The site posed a problem of grease amid acid. Its leucine, valine and proline side chains lay among aspartates, glutamates and loops with exposed backbone, so a binder had to cover the nonpolar surface while accommodating polar groups that would otherwise face water. The target was a molybdopterin-binding oxidoreductase from Halobellus, possibly a single domain of it, and the binder was a 94-residue minibinder.

Target sequence: MTATPDAHVTVDGESSVRIPVPLPADHGHETATVEGAFRCSTGDLIAEEWTGLAVDALLLDADAPDETTHVQVAGEDGFTVCVPVGAALDGVLSFAESGESVESDPRFAAPGVSGTRTVKGVRRVRPITLDPSEHPEEREELNPAESDDE

Starting binder: NTKEEAFDELFNHMTRQKGLTEKDKKILKKFFKKNFDEYNKVRIALKEVLAKPPSEEVKRKRRETSLEYQQELWKLIKKLLKKIREVKAARAAQ

Folding the sequences together gives this model.
Amino acid sequence: MTATPDAHVTVDGESSVRIPVPLPADHGHETATVEGAFRCSTGDLIAEEWTGLAVDALLLDADAPDETTHVQVAGEDGFTVCVPVGAALDGVLSFAESGESVESDPRFAAPGVSGTRTVKGVRRVRPITLDPSEHPEEREELNPAESDDE
Amino acid sequence: NTKEEAFDELFNHMTRQKGLTEKDKKILKKFFKKNFDEYNKVRIALKEVLAKPPSEEVKRKRRETSLEYQQELWKLIKKLLKKIREVKAARAAQ
């Protein structure tokens, strides 16, 4: 018996796309596989392959505005990153661990985005537009709590 | 540098190895002294300008260029995705 189906990932462009957590087998979303260069907490570079929902397709499905410059990705625990849209376009929402059992909580991963900035338990993906006076760090929360290291 | 040191630096630099006689140098020194106060004022002003870090406006323009590149990349990827979907949809309609 799976958990109750009230958990979702919301992709909030000009339209909203809601993705159930855990991901249904017949979800209908486009998928992709990406290789990422990740660093563990010791700083060692690892390379992993991630399969999941293609972020570029999700942004299109959500009618992300032409003016989008960044994508804000927020997890259930409040961990929030803000990455350039160009970096996010190569990314996935992965519902499976690398080579292991299916994981019910999605992770955001992208090539060129540090593994320490991989968002676990993703609940929101939001295309945003920054102007030159704004800094992406103002849209992040990197220290909400460190309770999910596993 | 003192004013005198700055004058000597300028004069010696400009007159070194020019084949100038001591008479020539006396004439030139009078001319240099007439103009040195203006030269020194500009020299000091340039030192102050060159010591300043890049302004926030320069940093802001660099960010502006990056933002425009991000928007262009997204628009291009969106166009390509739409075309892929159009081709797929046309096949499904047959």

The starting design laid its third helix across the site, from target Pro132 and His135 at one end, past Val85 and Leu89, to Leu60 and Asp61 at the other. Each mutant was compared with the reference, meaning the best design up to that point, and substitutions always refer to the binder. All structures and outcomes here came from a predictive model, and none was measured in an experiment.

## Mutant 1: L67S, Q70I

In the third helix, binder Leu67 lay against target Thr69, Leu130, Asp131 and Pro132. Binder Gln70 touched target Thr69 and Pro84 and hydrogen-bonded to the backbone of Val85 and Gly86.

Predicted affinity was lower, and the starting design remained the reference. Ser67 only grazed the target, while Ile70 kept just the contact with Thr69. Lost packing or a poor fit of the branched isoleucine could have been responsible, and new contacts from binder His13 and Arg16 evidently did not compensate.

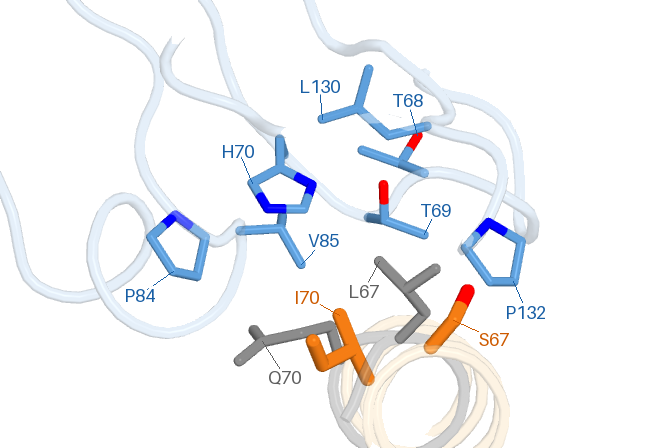
Q70I and L67S near target Thr69, Pro84, Val85, Leu130 and Pro132, with old side chains in gray, new ones in orange and target residues in blue. In every panel, a dashed line is a polar contact in that particular model; the text goes by what most predictions agree on, which may be fewer bonds.

## Mutant 2: L67N, K83F

Binder Leu67, which bridged target Thr69 and the Leu130 to Pro132 loop, became asparagine. Lys83, farther along the helix, had no lasting target contact.

The prediction was essentially unchanged, so neither substitution was kept. Asn67 still touched target Thr69 and hydrogen-bonded to the backbone of Leu130, while Phe83 stayed out of the interface. A polar bond to the loop may have made up for the lost nonpolar contact.

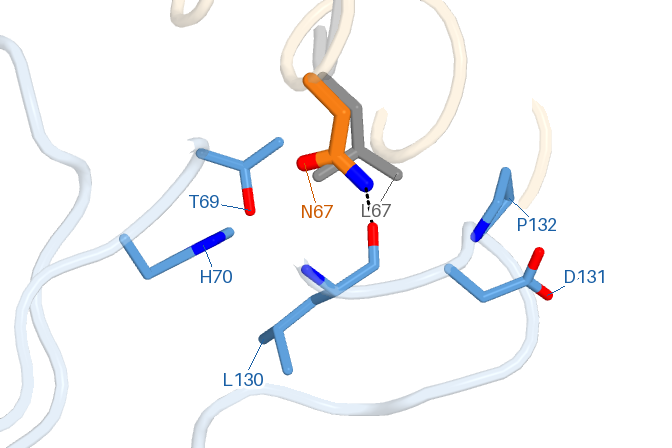
L67N beside target Thr69, Leu130, Asp131 and Pro132.

## Mutant 3: R60G, I77V

Binder Arg60, early in the third helix, rested on target Pro132, and binder Ile77 rested on target Leu89.

Predicted affinity increased greatly, and this mutant became the reference. Gly60 hardly reached Pro132, and Val77 still covered Leu89. Binder Arg85 gained a hydrogen bond to the backbone of target Ala57, while binder Gln70 lost its bond to Val85. These small shifts did not explain so large a gain, though removing bulk may have let the helix settle better.

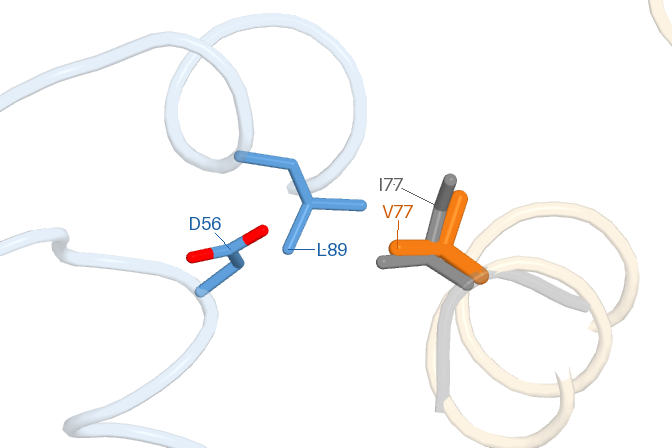
I77V near target Asp56 and Leu89.

## Mutant 4: R63E, R85E

Both ends of the contact surface had a charge reversed. Binder Arg63 had bonded to the backbone of target Pro132 and leaned on His135. Binder Arg85 had formed salt bridges with target Glu30 and Asp61, bonded to the Ala57 backbone and touched Leu60.

The mutant came out about level in the prediction and was set aside. Glu63 only brushed target His135, and Glu85 only brushed Leu60. The lost interactions apparently contributed little, perhaps because water competes well for charged groups at the edge of an interface.

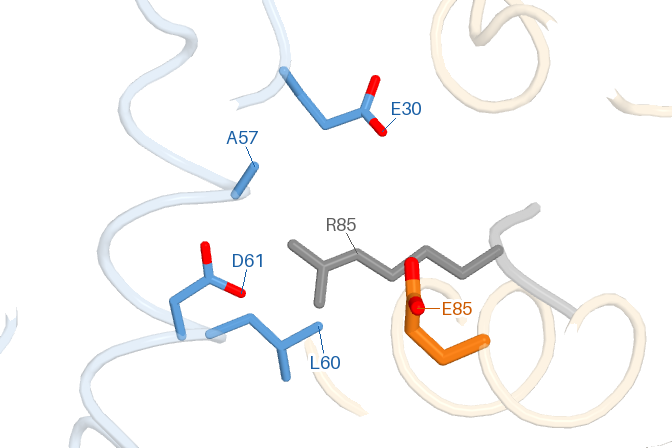
R85E near target Glu30, Ala57, Leu60 and Asp61.

## Mutant 5: Q70V, K82V

In the reference, binder Gln70 contacted target Thr69 and Pro84 and bonded to the Gly86 backbone. Binder Lys82 lay on target Leu60.

This was a poorer predicted binder, and it was dropped. Val82 still touched Leu60, while Val70 met Thr69 and Val85 without a hydrogen bond. Binder Leu67 lost target Leu130, and binder Trp74 lost both its contact with Val85 and its bond to the Ala64 backbone. As in mutant 1, position 70 held a beta-branched residue, whose bulk near the helix backbone may have disturbed the fit, although neither mutant isolated it.

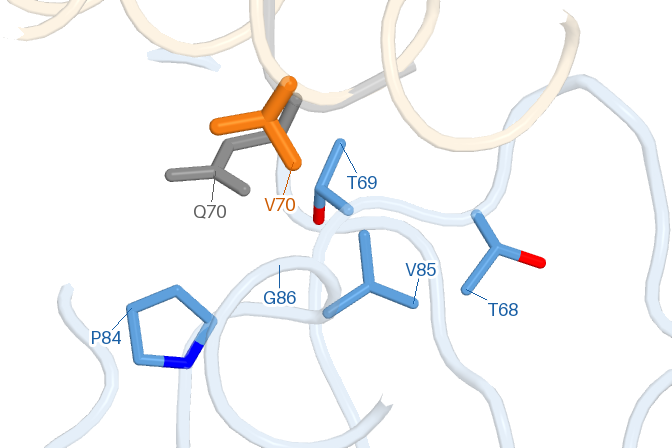
Q70V among target Thr69, Pro84, Val85 and Gly86.

## Mutant 6: M14Q, R63H

Binder Met14, in the first helix, made no persistent contact with the target. Binder Arg63 touched target His135 and bonded to the Pro132 backbone.

The pair came out ahead in the prediction, and both were carried forward. His63 sat against target Pro132 and His135 and hydrogen-bonded to the backbone of Glu134. Gln14 had no firm contact, but binder Lys18 gained a salt bridge with target Glu30. A compact ring that can both pack and bond plausibly suited this loop, but its share of the gain was unknown.

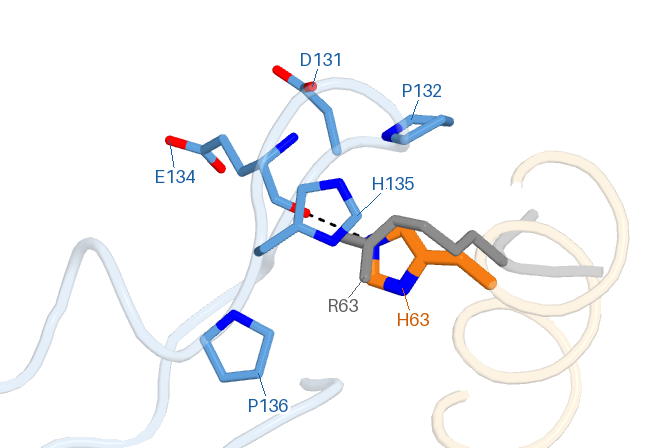
R63H beside target Pro132, Glu134 and His135.

## Mutant 7: N1Q, T65I, S66G, E68L

Binder Asn1 was at the chain's start, and Thr65, Ser66 and Glu68 were in the third helix. None was in regular contact with the target.

The mutant was expected to be a stronger binder and became the reference. The new residues also stayed clear of the target, so any effect was presumably indirect. Binder His63 gained a bond to the backbone of target Pro132, Gln70 regained its bond to Val85, and His13 touched Asp90, while the salt bridge from binder Arg85 to target Glu30 was among the contacts lost. The helix may have shifted subtly, but no single substitution could be credited.

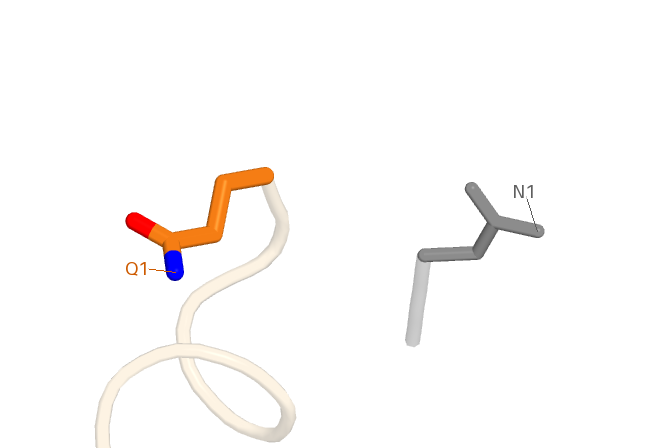
N1Q, with the old binder laid onto the new pose and no target residue close enough to draw.

## Mutant 8: L67Q, Q71F

Binder Leu67 still spanned target Thr69 and the Leu130 to Pro132 loop. One turn along, binder Gln71 touched target Glu67 and bonded to its backbone.

Predicted affinity barely moved, and the reference stood. Gln67 traded packing for hydrogen bonds to the backbone of target Asp131 and Glu134, while Phe71 lay on Glu67 without a bond. As with asparagine, a polar residue reaching the loop backbone seemed an adequate replacement for leucine.

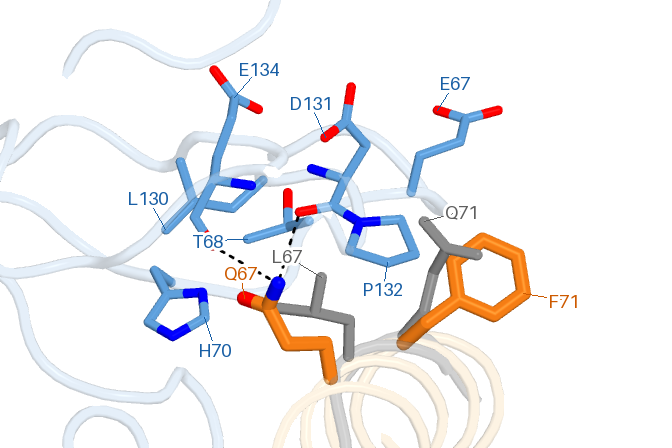
L67Q and Q71F near target Glu67, Leu130, Asp131, Pro132 and Glu134.

## Mutant 9: Q14Y, K47E

Binder Gln14 by now just grazed target Asp56 and Asp90. Lys47, in the binder's second helix, had no sustained target contact.

The mutant was neither a better nor a poorer predicted binder and was not kept. Tyr14 reached target Leu89, and Glu47 stayed out of contact. Extra cover for Leu89 may have added little because binder Trp74 and Val77 already lay against it.

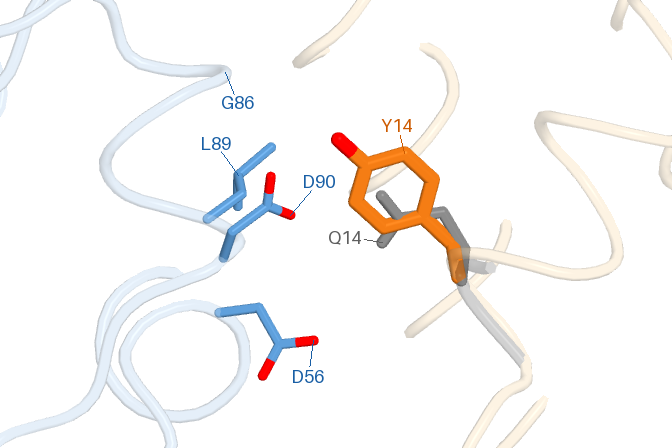
Q14Y near target Asp56, Leu89 and Asp90.

## Mutant 10: Q17K, Q71Y

Binder Gln17, in a loop, hydrogen-bonded to the backbone of target Thr33, and binder Gln71 bonded to the backbone of target Glu67.

There was no clear change in predicted affinity, so both glutamines stayed. Lys17 let go of the target, and Tyr71 merely rested on Glu67, as phenylalanine had. Neither hydrogen bond appeared essential.

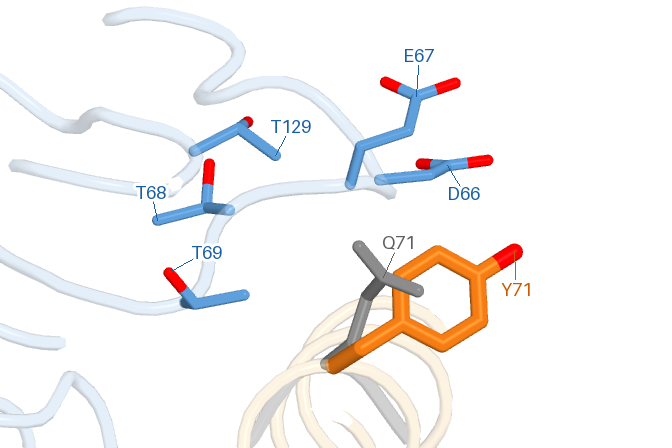
Q71Y beside target Asp66, Glu67 and Thr69.

## Mutant 11: Q70A, V77S

Binder Gln70 touched target Thr69 and Pro84 and bonded to the backbone of Val85 and Gly86, while binder Val77 covered target Leu89.

The prediction put this mutant on a par with the reference, which was retained. Ala70 touched only Thr69, and Ser77 scarcely reached Leu89. Since alanine also lacked the hydrogen bonds, their loss alone was unlikely to explain mutants 1 and 5. Branching at position 70, or the accompanying substitutions, seemed a better explanation.

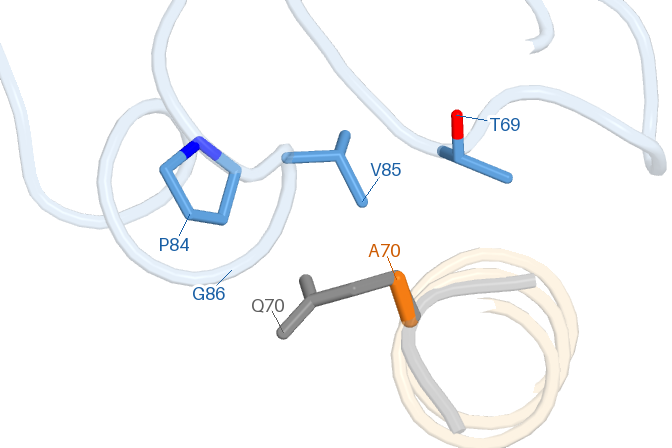
Q70A near target Thr69, Pro84, Val85 and Gly86.

## Mutant 12: Q1N, V77I

Two starting residues were restored. Binder Gln1 had made no stable contact, and binder Val77 had touched target Leu89.

Predicted affinity held steady, and the reversions were not adopted. Asn1 stayed free of the target, and Ile77 lay on Leu89 as valine had. This suggested that R60G mattered more than I77V in mutant 3, and that N1Q did little in mutant 7, though the background had since changed.

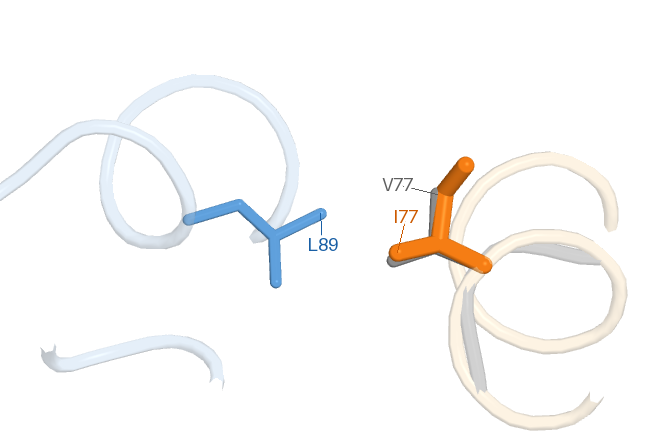
V77I against target Leu89.

## Mutant 13: W74F, K75P

Binder Trp74 sat at the center of the interface, against target Leu59, Ala64, Asp66, Thr68, Val85 and Leu89, and bonded to the backbone of Ala64 and Pro65. Binder Lys75 touched target Asp66.

The mutant was expected to bind about as well, and the reference was unchanged. Phe74 filled much the same space, without the hydrogen bonds or the reach to Leu59, and Pro75 still touched Asp66. Aromatic packing seemed to be the main role of position 74. Proline usually disrupts a helix, so its apparent tolerance deserved caution.

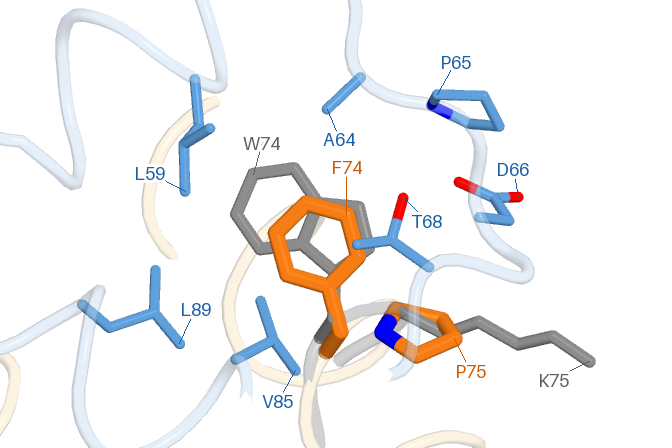
W74F and K75P among target Leu59, Ala64, Pro65, Asp66, Val85 and Leu89.

## Mutant 14: K82E, R85G

Late in the third helix, binder Lys82 and Arg85 both touched target Leu60, and Arg85 formed a salt bridge with target Asp61.

The prediction again showed little difference, and the pair was discarded. Glu82 still lay on Leu60, while Gly85 had no steady contact. Together with mutant 4, this implied that positive charge at this end of the helix was dispensable.

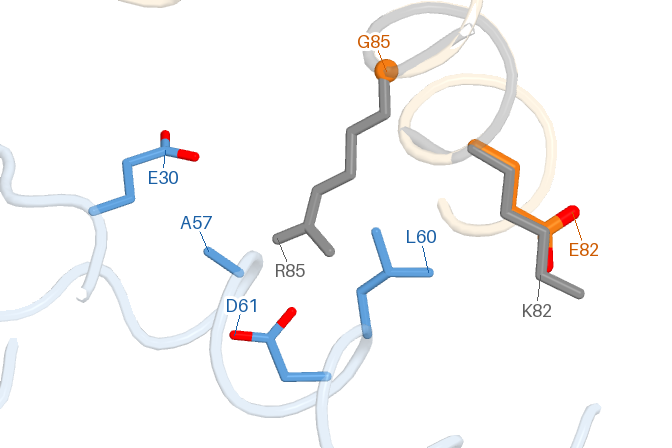
R85G and K82E near target Glu30, Ala57, Leu60 and Asp61.

## Mutant 15: K59L, H63R, Q70N, V77I

Binder Lys59 had no regular contact, and His63 packed and bonded along the target loop from Pro132 to His135. Binder Gln70 reached target Thr69, Pro84, Val85 and Gly86, and Val77 touched Leu89.

Predicted affinity was comparable, so nothing was carried forward. Leu59 of the binder stayed out of the interface, Arg63 touched only target His135, and Ile77 kept Leu89. Asn70, which is not beta-branched, touched target Thr69 and bonded to its backbone. Unless other substitutions masked a loss, the return of arginine weakened the case that His63 alone drove the gain in mutant 6.

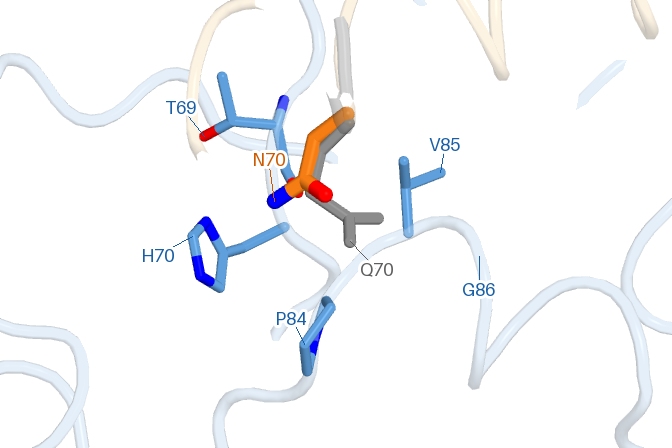
Q70N near target Thr69, Pro84, Val85 and Gly86.

## Mutant 16: K75H, V77D

Binder Lys75 rested on target Asp66, and binder Val77 on target Leu89.

This mutant roughly matched the reference in the prediction and did not replace it. His75 kept the Asp66 contact, and Asp77 touched Leu89 while sitting near the like charge of target Asp56. The contacts did not explain why that repulsion carried no evident cost, but position 77 had also accepted serine and isoleucine.

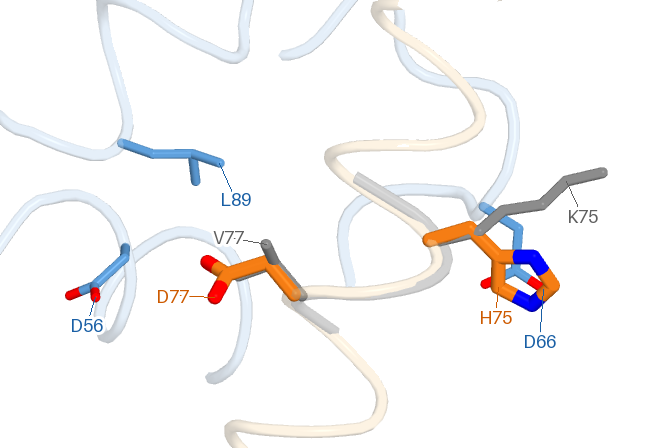
V77D and K75H near target Asp56, Asp66 and Leu89.

## The final design

The best design was mutant 7, which carried N1Q, M14Q, R60G, R63H, T65I, S66G, E68L and I77V. Its predicted affinity was far higher than that of the starting design, and its interface was modelled with confidence.

Final binder: QTKEEAFDELFNHQTRQKGLTEKDKKILKKFFKKNFDEYNKVRIALKEVLAKPPSEEVKGKRHEIGLLYQQELWKLVKKLLKKIREVKAARAAQ

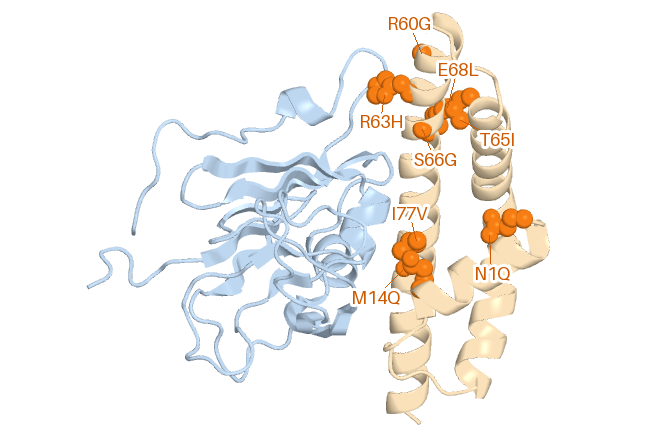
The final complex, with the target in pale blue, the binder in pale orange and side chains that differ from the start as orange spheres.

## What this target wants from a binder

The predictions favored a helix laid along the site, with binder positions 63, 67, 70 and 74 carrying the main contacts. Position 74 held an aromatic ring, tryptophan or phenylalanine, against target Ala64, Val85 and Leu89, although nothing smaller was tried. Position 67 accepted leucine for packing or an amide that could bond to the backbone of the target's Leu130 to Glu134 loop. Position 70 took glutamine, asparagine or alanine. Near target Pro132, glycine at 60 and histidine at 63 accompanied predicted gains, as did changes at the noncontacting positions 65, 66 and 68, though none was tested alone.

Binder Val77 and Leu81 covered target Leu89 and Leu60, with position 77 tolerating varied side chains and position 81 untested. Despite the acidic surface, the predictions showed little need for positive charge at 75, 82 or 85, and no benefit from added aromatics at 14 or 71. The choices to avoid were those in the poorer predicted binders: chiefly isoleucine or valine at 70 and, less certainly, their partners, serine at 67 and valine at 82.